# A nanobody interface on a RelE/ParE family toxin

A tryptophan on an early helix of the target, a RelE/ParE family toxin of a type II toxin-antitoxin system, offers a broad aromatic surface in a site otherwise rich in leucines and acidic side chains. The binder is a nanobody, numbered sequentially along its chain. All structures and changes in binding described here are computed, and none has been confirmed by measurement.

Target sequence: MVVYKTRWFDRWSRKHGLQDLSLCNAVDEMMAGLYDADLGGGLFKKRIAREGQGKRSGFRTLIATNKGNRWIFVFGFPKNQRSNIDKDEQEALKRLASELLSYTDEDLEKAKLEDELIGVNCHEEN

Starting nanobody: QVQLVESGGGLVQPGRSLRLSCAASGYFASLLIMAWYRQAPGKQRELVASISIIGRTKYADSVKGRFTISRDNGKNTVYLQMNSLKPEDTAVYYCNVLGTSYWGQGTQVTVSS

Here is the predicted structure of the unmutated complex.
């Protein structure tokens, strides 16, 4: 199982203090069937709580996944700024998800070398 | 909300080159799979080229080897370098976020003696 962020999501999550541990916990929940919406094309909506707060006041994230070995955080917004994404945003993100899930191992290595995908460390305990 | 603004069109002689630009703005513009389409008078709009966020490209057969799509993610700008232009390349060229209703207003390219 490998978890990634897009370059955009990495910058956005850092700006909002959304740490890798929270992303890893969200993936664990999704593997257990706990997600907020299946948008099609491997794109899923998942709420992530702010540190010490409930999920109602946290973030909404969009994740591209095959629910197996590939999990890619592609987009997010704070709940207090937006209620949802619009139809064109959803279509753009679904096409991005489809492309990312079609990547070969060679494509993934290229994306990492070019800093378009950043690995999430889900094994750090300190 | 994404906004797209094309530039770089004009009148050129056959065999010459043009470079089109498409500036994207909006708070997630750098996430987008971008495309150039063109529409000649009396014809349907057709895909010319597309480019992914990591630079993976696709081209229509009619432009392969002559046109190059590229992107500068730092400027949220996509380019179409058009070499060896032919009269049949005459069209309005549109920038689009692939699969969406986000379109630019178009830029005219005319290839004529």
């Amino acid at each position: 199982m490998v978890v990634y962020k897009t370059r955009w999501f990495d910058r956005w999550s850092r700006k909002h203090g959304l740490q890798d541990l929270s992303l890893c916990n969200a993936v664990d929940e999704m593997m257990a069937g706990l997600y907020d919406a299946d948008l099609g094309g491997g794109l899923f909506k998942k709420r992530i709580a702010r540190e010490g707060q409930g999920k109602r006041s946290g973030f909404r994230t969009l994740i591209a996944t095959n629910k197996g070995n590939r999990w890619i955080f592609v987009f997010g917004f704070p709940k207090n700024q937006r209620s949802n994404i619009d139809k064109d945003e959803q279509e753009a993100l679904k096409r991005l998800a489809s492309e990312l899930l079609s990547y070969t191992d060679e494509d993934l290595e290229k994306a990492k070398l070019e800093d378009e995908l950043i690995g999430v460390n889900c094994h750090e305990e300190n | 909300q994404v906004q797209l603004v094309e530039s770089g069109g004009g009148l050129v002689q056959p065999g010459r080159s043009l470079r089109l630009s498409c500036a994207a703005s909006g708070y997630f513009a750098s996430l987008l799979i971008m495309a150039w389409y063109r529409q000649a008078p009396g014809k349907q709009r057709e895909l010319v080229a597309s480019i992914s966020i990591i630079g993976r490209t696709k081209y229509a057969d009619s432009v392969k080897g002559r046109f190059t799509i590229s992107r500068d993610n730092g400027k949220n700008t996509v380019y179409l370098q058009m070499n060896s232009l032919k009269p049949e390349d005459t069209a309005v060229y549109y920038c689009n976020v692939l699969g969406t209703s986000y379109w630019g207003q178009g830029t005219q390219v005319t290839v004529s003696s």

At the outset, CDR1 lies against that tryptophan, target W8, and reaches target F75, E89 and L96. CDR2 meets target E99, Y103, D107 and E116, while CDR3 follows the target helix from D88 to R95. Each step edits the working design, the best variant so far, and is judged against it.

## The helical face and its flanking loops

The first step combines A29->G and L32->F in CDR1 with T100->Y in CDR3, and the variant is predicted to gain binding strength. Where L32 only grazed target A92, the larger F32 rests on A92 and L93, a nonpolar patch suited to a ring. Y100 keeps threonine's contacts with target D88 and A92 but not E91, and position 29 makes no steady contact in either form. Binder R56 also gains a salt bridge to target E99. The credit cannot be divided, and all three edits enter the working design.

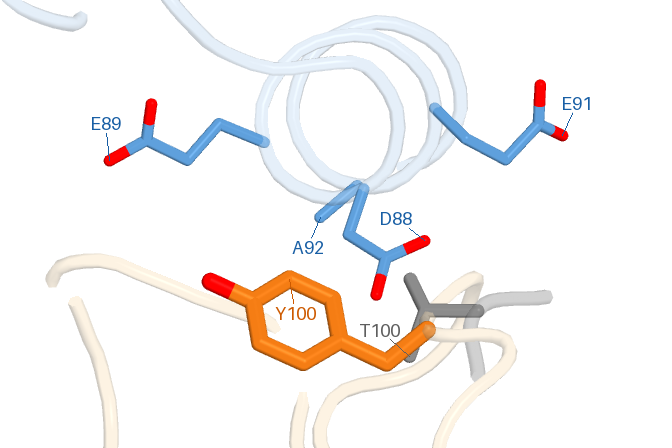
T100->Y beside target D88, E89, E91 and A92, with the old side chain gray, the new one orange and target residues blue. These views use one predicted model apiece and draw its polar contacts as dashes; the text counts only contacts that most of the models share.

Once F28->G, S30->R and R56->Y are introduced, the nanobody is expected to bind far more weakly. No reliable placement emerges, so the new contacts are unknown. Previously F28 brushed target W8, S30 hydrogen-bonded to target E116, and R56 paired with target E99 and D107. Removing a positive charge from that acidic surface is one plausible cause. The edits are discarded.

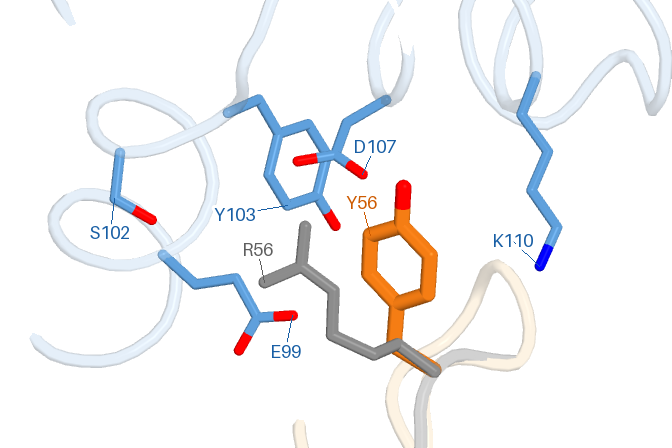
R56->Y, laid onto the earlier pose, near target E99, Y103 and D107.

I33->T, in CDR1, is likely a setback for binding. Isoleucine lies against target L96 and E99, whereas the smaller, polar threonine hardly reaches E99. The R56 salt bridge to E99 and the contact of binder L98 with target R95 also lapse, suggesting that I33 supports its neighbors. It is retained.

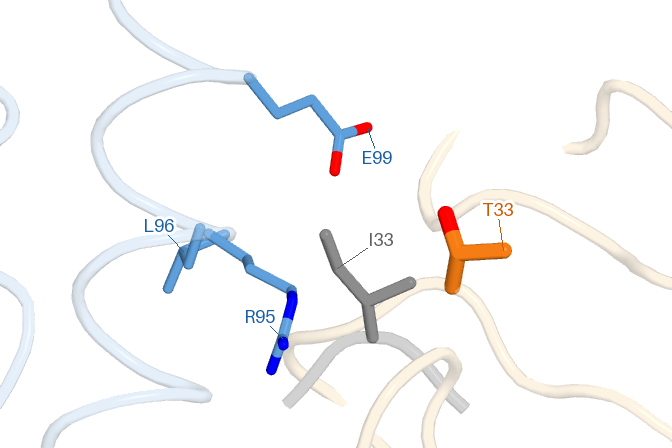
I33->T beside target R95, L96 and E99.

According to the model, the CDR2 pair I53->Y and I54->V likely enhances binding. Y53 gives up isoleucine's contact with target L96 to lie on target K110, A111 and E116 and hydrogen-bond to E114. The shorter V54 leaves A111 and E116, keeps target Y103 and adds D107. Tyrosine, with a flat ring and a polar tip, plausibly suits this partly charged patch. Meanwhile binder L31 moves from target W8 and F75 to T6 and E116. Both edits are carried forward.

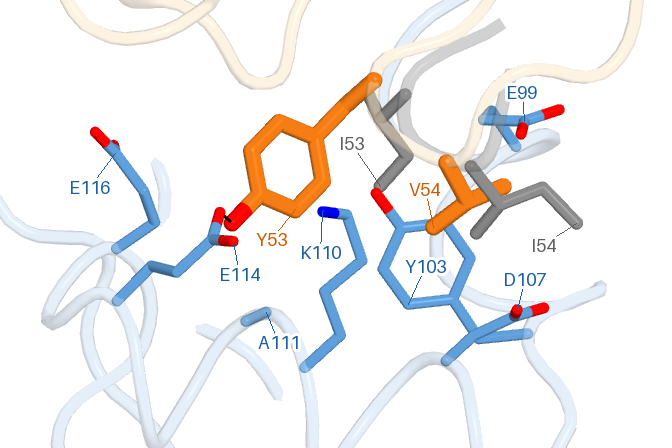
I53->Y and I54->V, with the old binder laid onto the new pose, among target Y103, D107, K110, A111, E114 and E116.

## CDR1 and its neighbors

With Y27->D and R56->S, the variant is predicted to be a much weaker binder. Y27 had covered target W8, F75 and E89, hydrogen-bonding to the last; D27 instead forms a salt bridge with target R11 as the nanobody shifts. S56 holds no steady contact, forfeiting the pairing with target E99 and D107. The new charge pair evidently cannot offset these losses, and neither edit is kept.

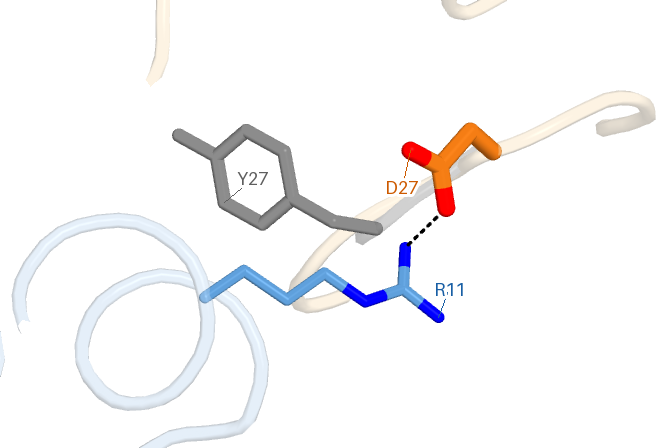
Y27->D, with the old binder laid onto the new pose, near target R11.

The F28->M variant loses predicted strength against the working design. Phenylalanine touches target A92; methionine turns to target F75, from which binder Y27 withdraws. A rigid ring may organize this part of CDR1 better than a flexible chain, and F28 stays.

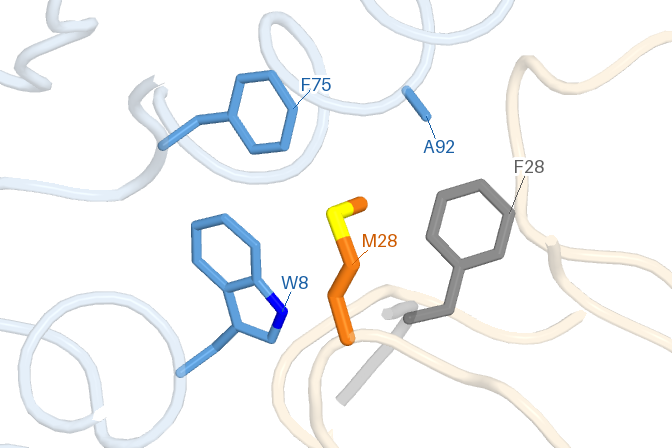
F28->M near target W8, F75 and A92.

Once I33->L is made, modelled binding becomes far weaker. Leucine extends the contact from target E99 to R95 and L96, but the pose changes: Y27 leaves target W8 and F75, and F28 leaves A92. Since threonine also fared poorly, the position appears to need isoleucine's particular shape as well as its nonpolar character. I33 remains.

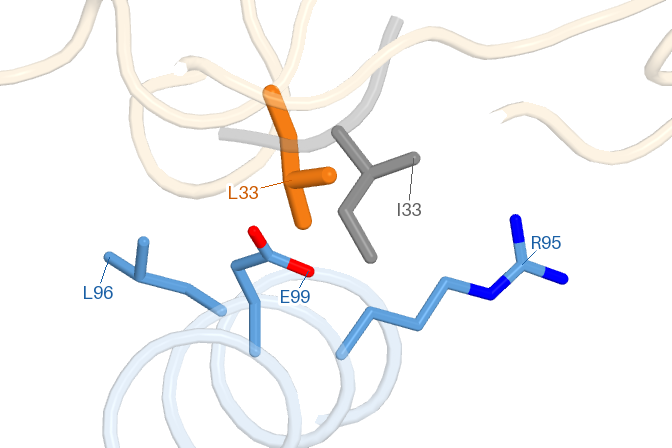
I33->L beside target R95, L96 and E99.

Y27->Q is likely a major setback. Glutamine trades the packing on target W8, F75 and E89 for a hydrogen bond to target R11, and the binder is displaced. Aspartate made a similar trade, but this edit stands alone and so supports a role for the aromatic side chain. Y27 is kept.

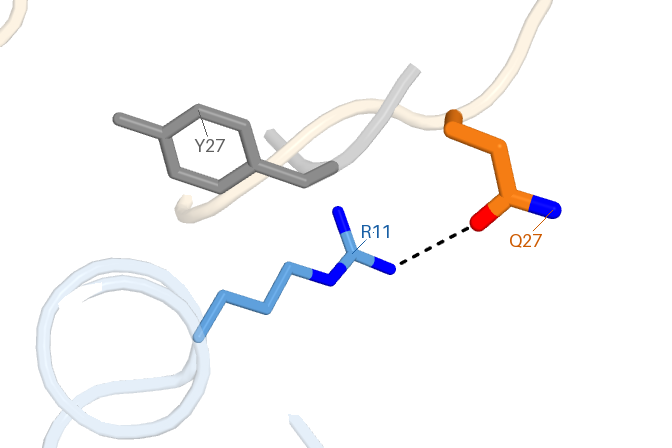
Y27->Q, with the old binder laid onto the new pose, near target R11.

Taken together, F28->M, L98->G and G99->F likely diminish binding sharply. M28 leaves target A92 and only skims W8, and G98 loses leucine's light touch on target R95. Glycine 99 lay close along the target helix; F99 reaches target F75 and L93, while binder Y27 and F32 respectively lose those partners. The new ring may simply compete with the existing ones. All three edits are dropped.

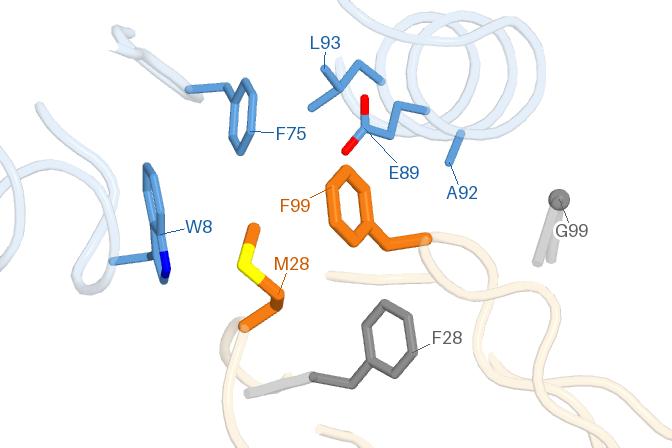
G99->F and F28->M, with the old binder laid onto the new pose, near target W8, F75, A92 and L93.

The M34->L variant, by prediction, is a stronger binder than the working design. The contacts do not explain this: neither side chain steadily touches the target, and small losses occur elsewhere, including Y27 on target F75. Position 34 usually faces the nanobody core, so an effect on the seating of CDR1 is conceivable. L34 is adopted.

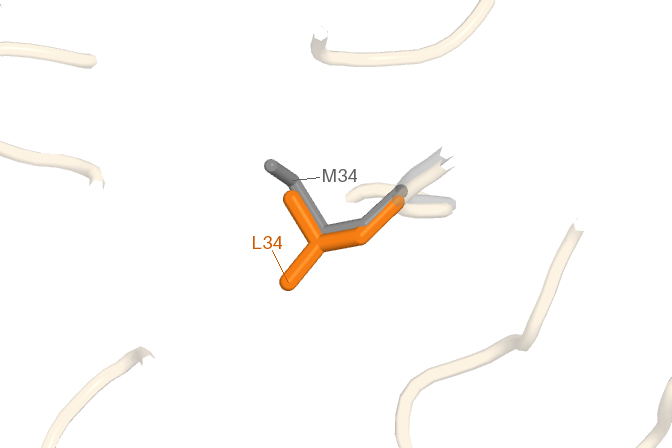
M34->L, with no target residue near enough to be drawn.

## Across the three binding loops

The interaction made with F32->L and L98->G is computed to lose a great deal of strength. F32 sat on target A92, L93 and L96; in a shifted pose, L32 keeps L96 but otherwise moves to target T6, L100 and E116. G98 surrenders the packing on target R95, and binder L31 loses target T6, E116 and L117. Reducing both side chains probably loosens the fit along the helix. The pair is rejected.

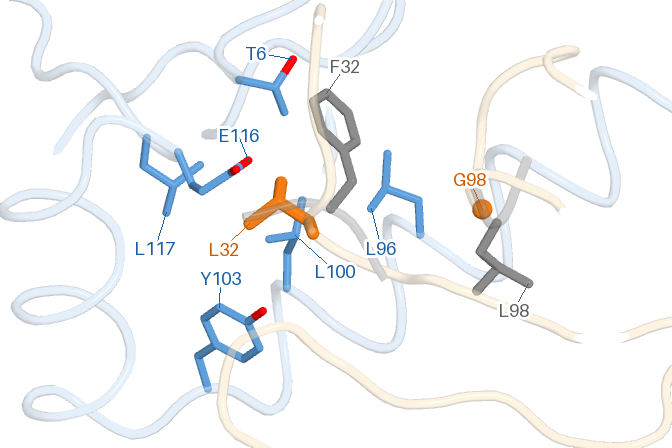
F32->L and L98->G, with the old binder laid onto the new pose, near target T6, L96, L100 and E116.

After S52->D and R56->K in CDR2, the expected binding is much weaker. Serine's hydrogen bond to target E99 gives way to a carboxylate close to that same acid, a likely repulsion despite a new hydrogen bond to target Y103. Lysine preserves the salt bridge to target D107 but not to E99, and the binder moves. S52 and R56 are retained.

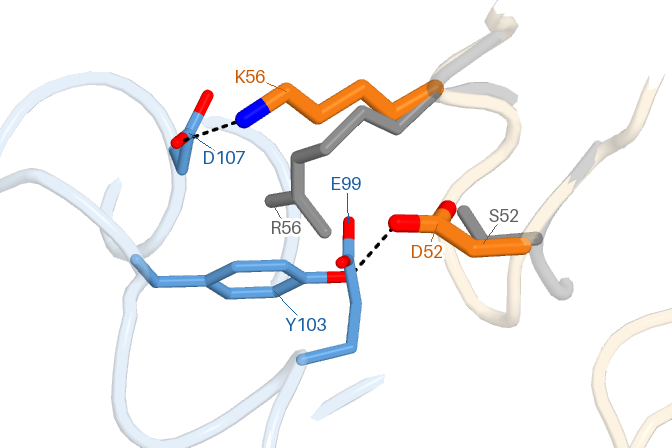
S52->D and R56->K, with the old binder laid onto the new pose, near target E99, Y103 and D107.

The combination of F32->L, Y53->P and S101->Y is likely a change for the worse. L32 holds target A92 and L93 but loses L96. P53 falls back on L96, abandoning tyrosine's patch around target K110 and E114, and Y101 replaces a hydrogen bond to target D88 with packing on E91. The pose shifts, any of the three could be responsible, and none is kept.

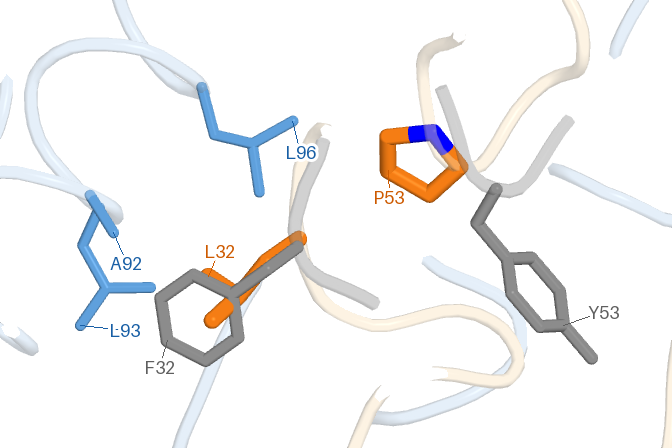
Y53->P and F32->L, with the old binder laid onto the new pose, near target A92, L93 and L96.

In the model, V97->Y at the base of CDR3 likely diminishes binding. Valine only grazes target A92, tyrosine finds no lasting partner, and Y27 actually regains contacts with target W8 and F75. The interface thus offers little explanation, though added bulk may disturb the loop. V97 stays.

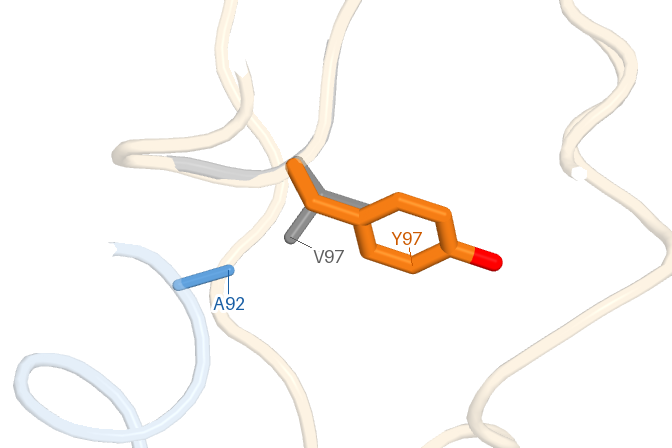
V97->Y near target A92.

The G99->Y variant is predicted to be a far weaker binder. Glycine skirts target D88, E91, A92 and R95, whereas tyrosine rests on R95 alone. Together with the earlier phenylalanine variant, this suggests that CDR3 runs too close to the helix here to accommodate a ring. G99 is retained.

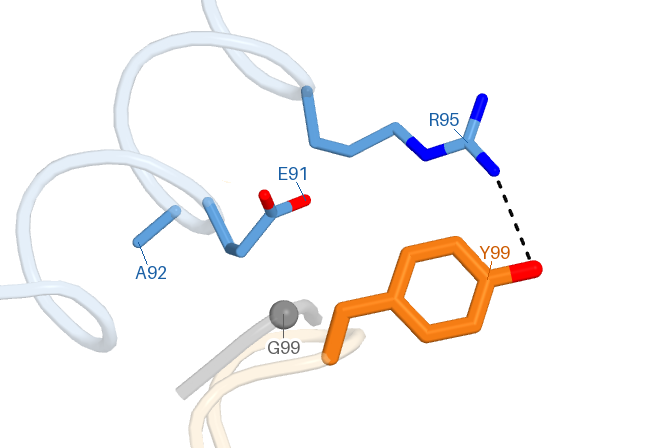
G99->Y beside target E91, A92 and R95.

With Y53->R and L98->I, predicted strength falls steeply. Arginine forms a salt bridge with target E116 but gives up tyrosine's contacts with K110, A111 and E114. I98 makes only glancing contact with target R95, on which leucine had rested, and the altered pose takes binder L31 off target E116 and L117. The added charge pair apparently does not compensate, and both edits are discarded.

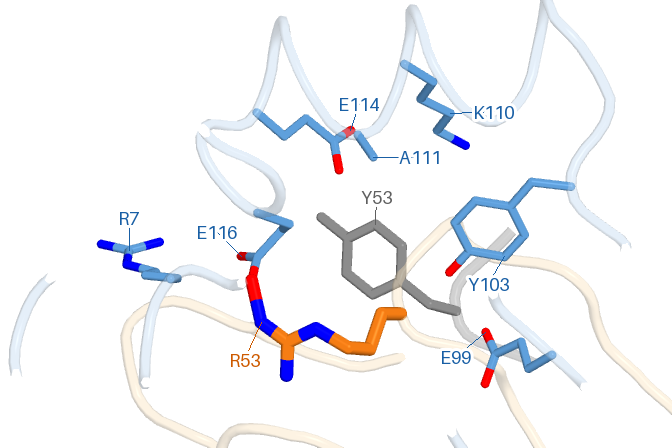
Y53->R among target K110, A111, E114 and E116.

Once F32->L is introduced alone, the nanobody is expected to bind far less tightly. Leucine keeps target L96 but loses A92 and L93. This isolates the value of phenylalanine, whose broader side chain presumably spans the patch better. Effects are not simply additive, however, since the variant that also carried P53 and Y101 suffered less. F32 stays.

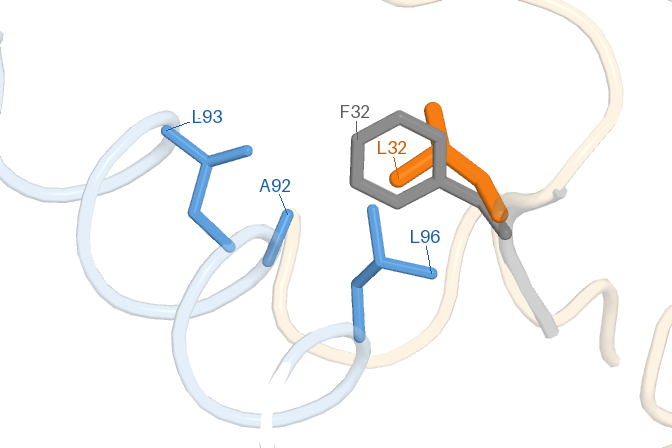
F32->L beside target A92, L93 and L96.

## The assembled interface

The best design overall carries A29->G, L32->F, M34->L, I53->Y, I54->V and T100->Y. It is predicted to bind far better than the starting nanobody, and its interface is modelled with confidence.

Final nanobody: QVQLVESGGGLVQPGRSLRLSCAASGYFGSLFILAWYRQAPGKQRELVASISYVGRTKYADSVKGRFTISRDNGKNTVYLQMNSLKPEDTAVYYCNVLGYSYWGQGTQVTVSS

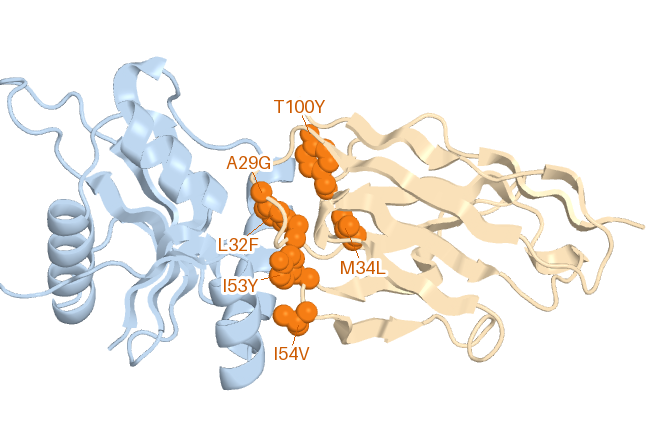
The final complex, with the target pale blue, the binder pale orange and side chains that differ from the start as orange spheres.

The predictions favor an aromatic, nonpolar CDR1. F32 spans target A92, L93 and L96, F28 covers target W8, F75 and E89 in the final model, L31 meets target T6, E116 and L117, and I33 fits against target E99. Tyrosine is also preferred at 27, although it is not among the final model's main contacts, as is leucine at the noncontacting position 34.

In CDR2, the models favor a small neutral hydrogen-bond donor at 52 and arginine at 56, facing target E99 and, for arginine, D107. Y53 lies on the patch from target K110 to E116, with the compact V54 on target Y103 and D107. In CDR3, L98 rests on target R95, glycine suits 99, and Y100 and S101 engage target D88. Several of these preferences rest on combined edits and are correspondingly less certain.

The predictions argue against rings at 97 or 99, an acid beside target E99, replacing the aromatics at 27, 28 or 32, and even conservative changes at 33. New polar contacts that come with a displaced binder are consistently a poor exchange in these models.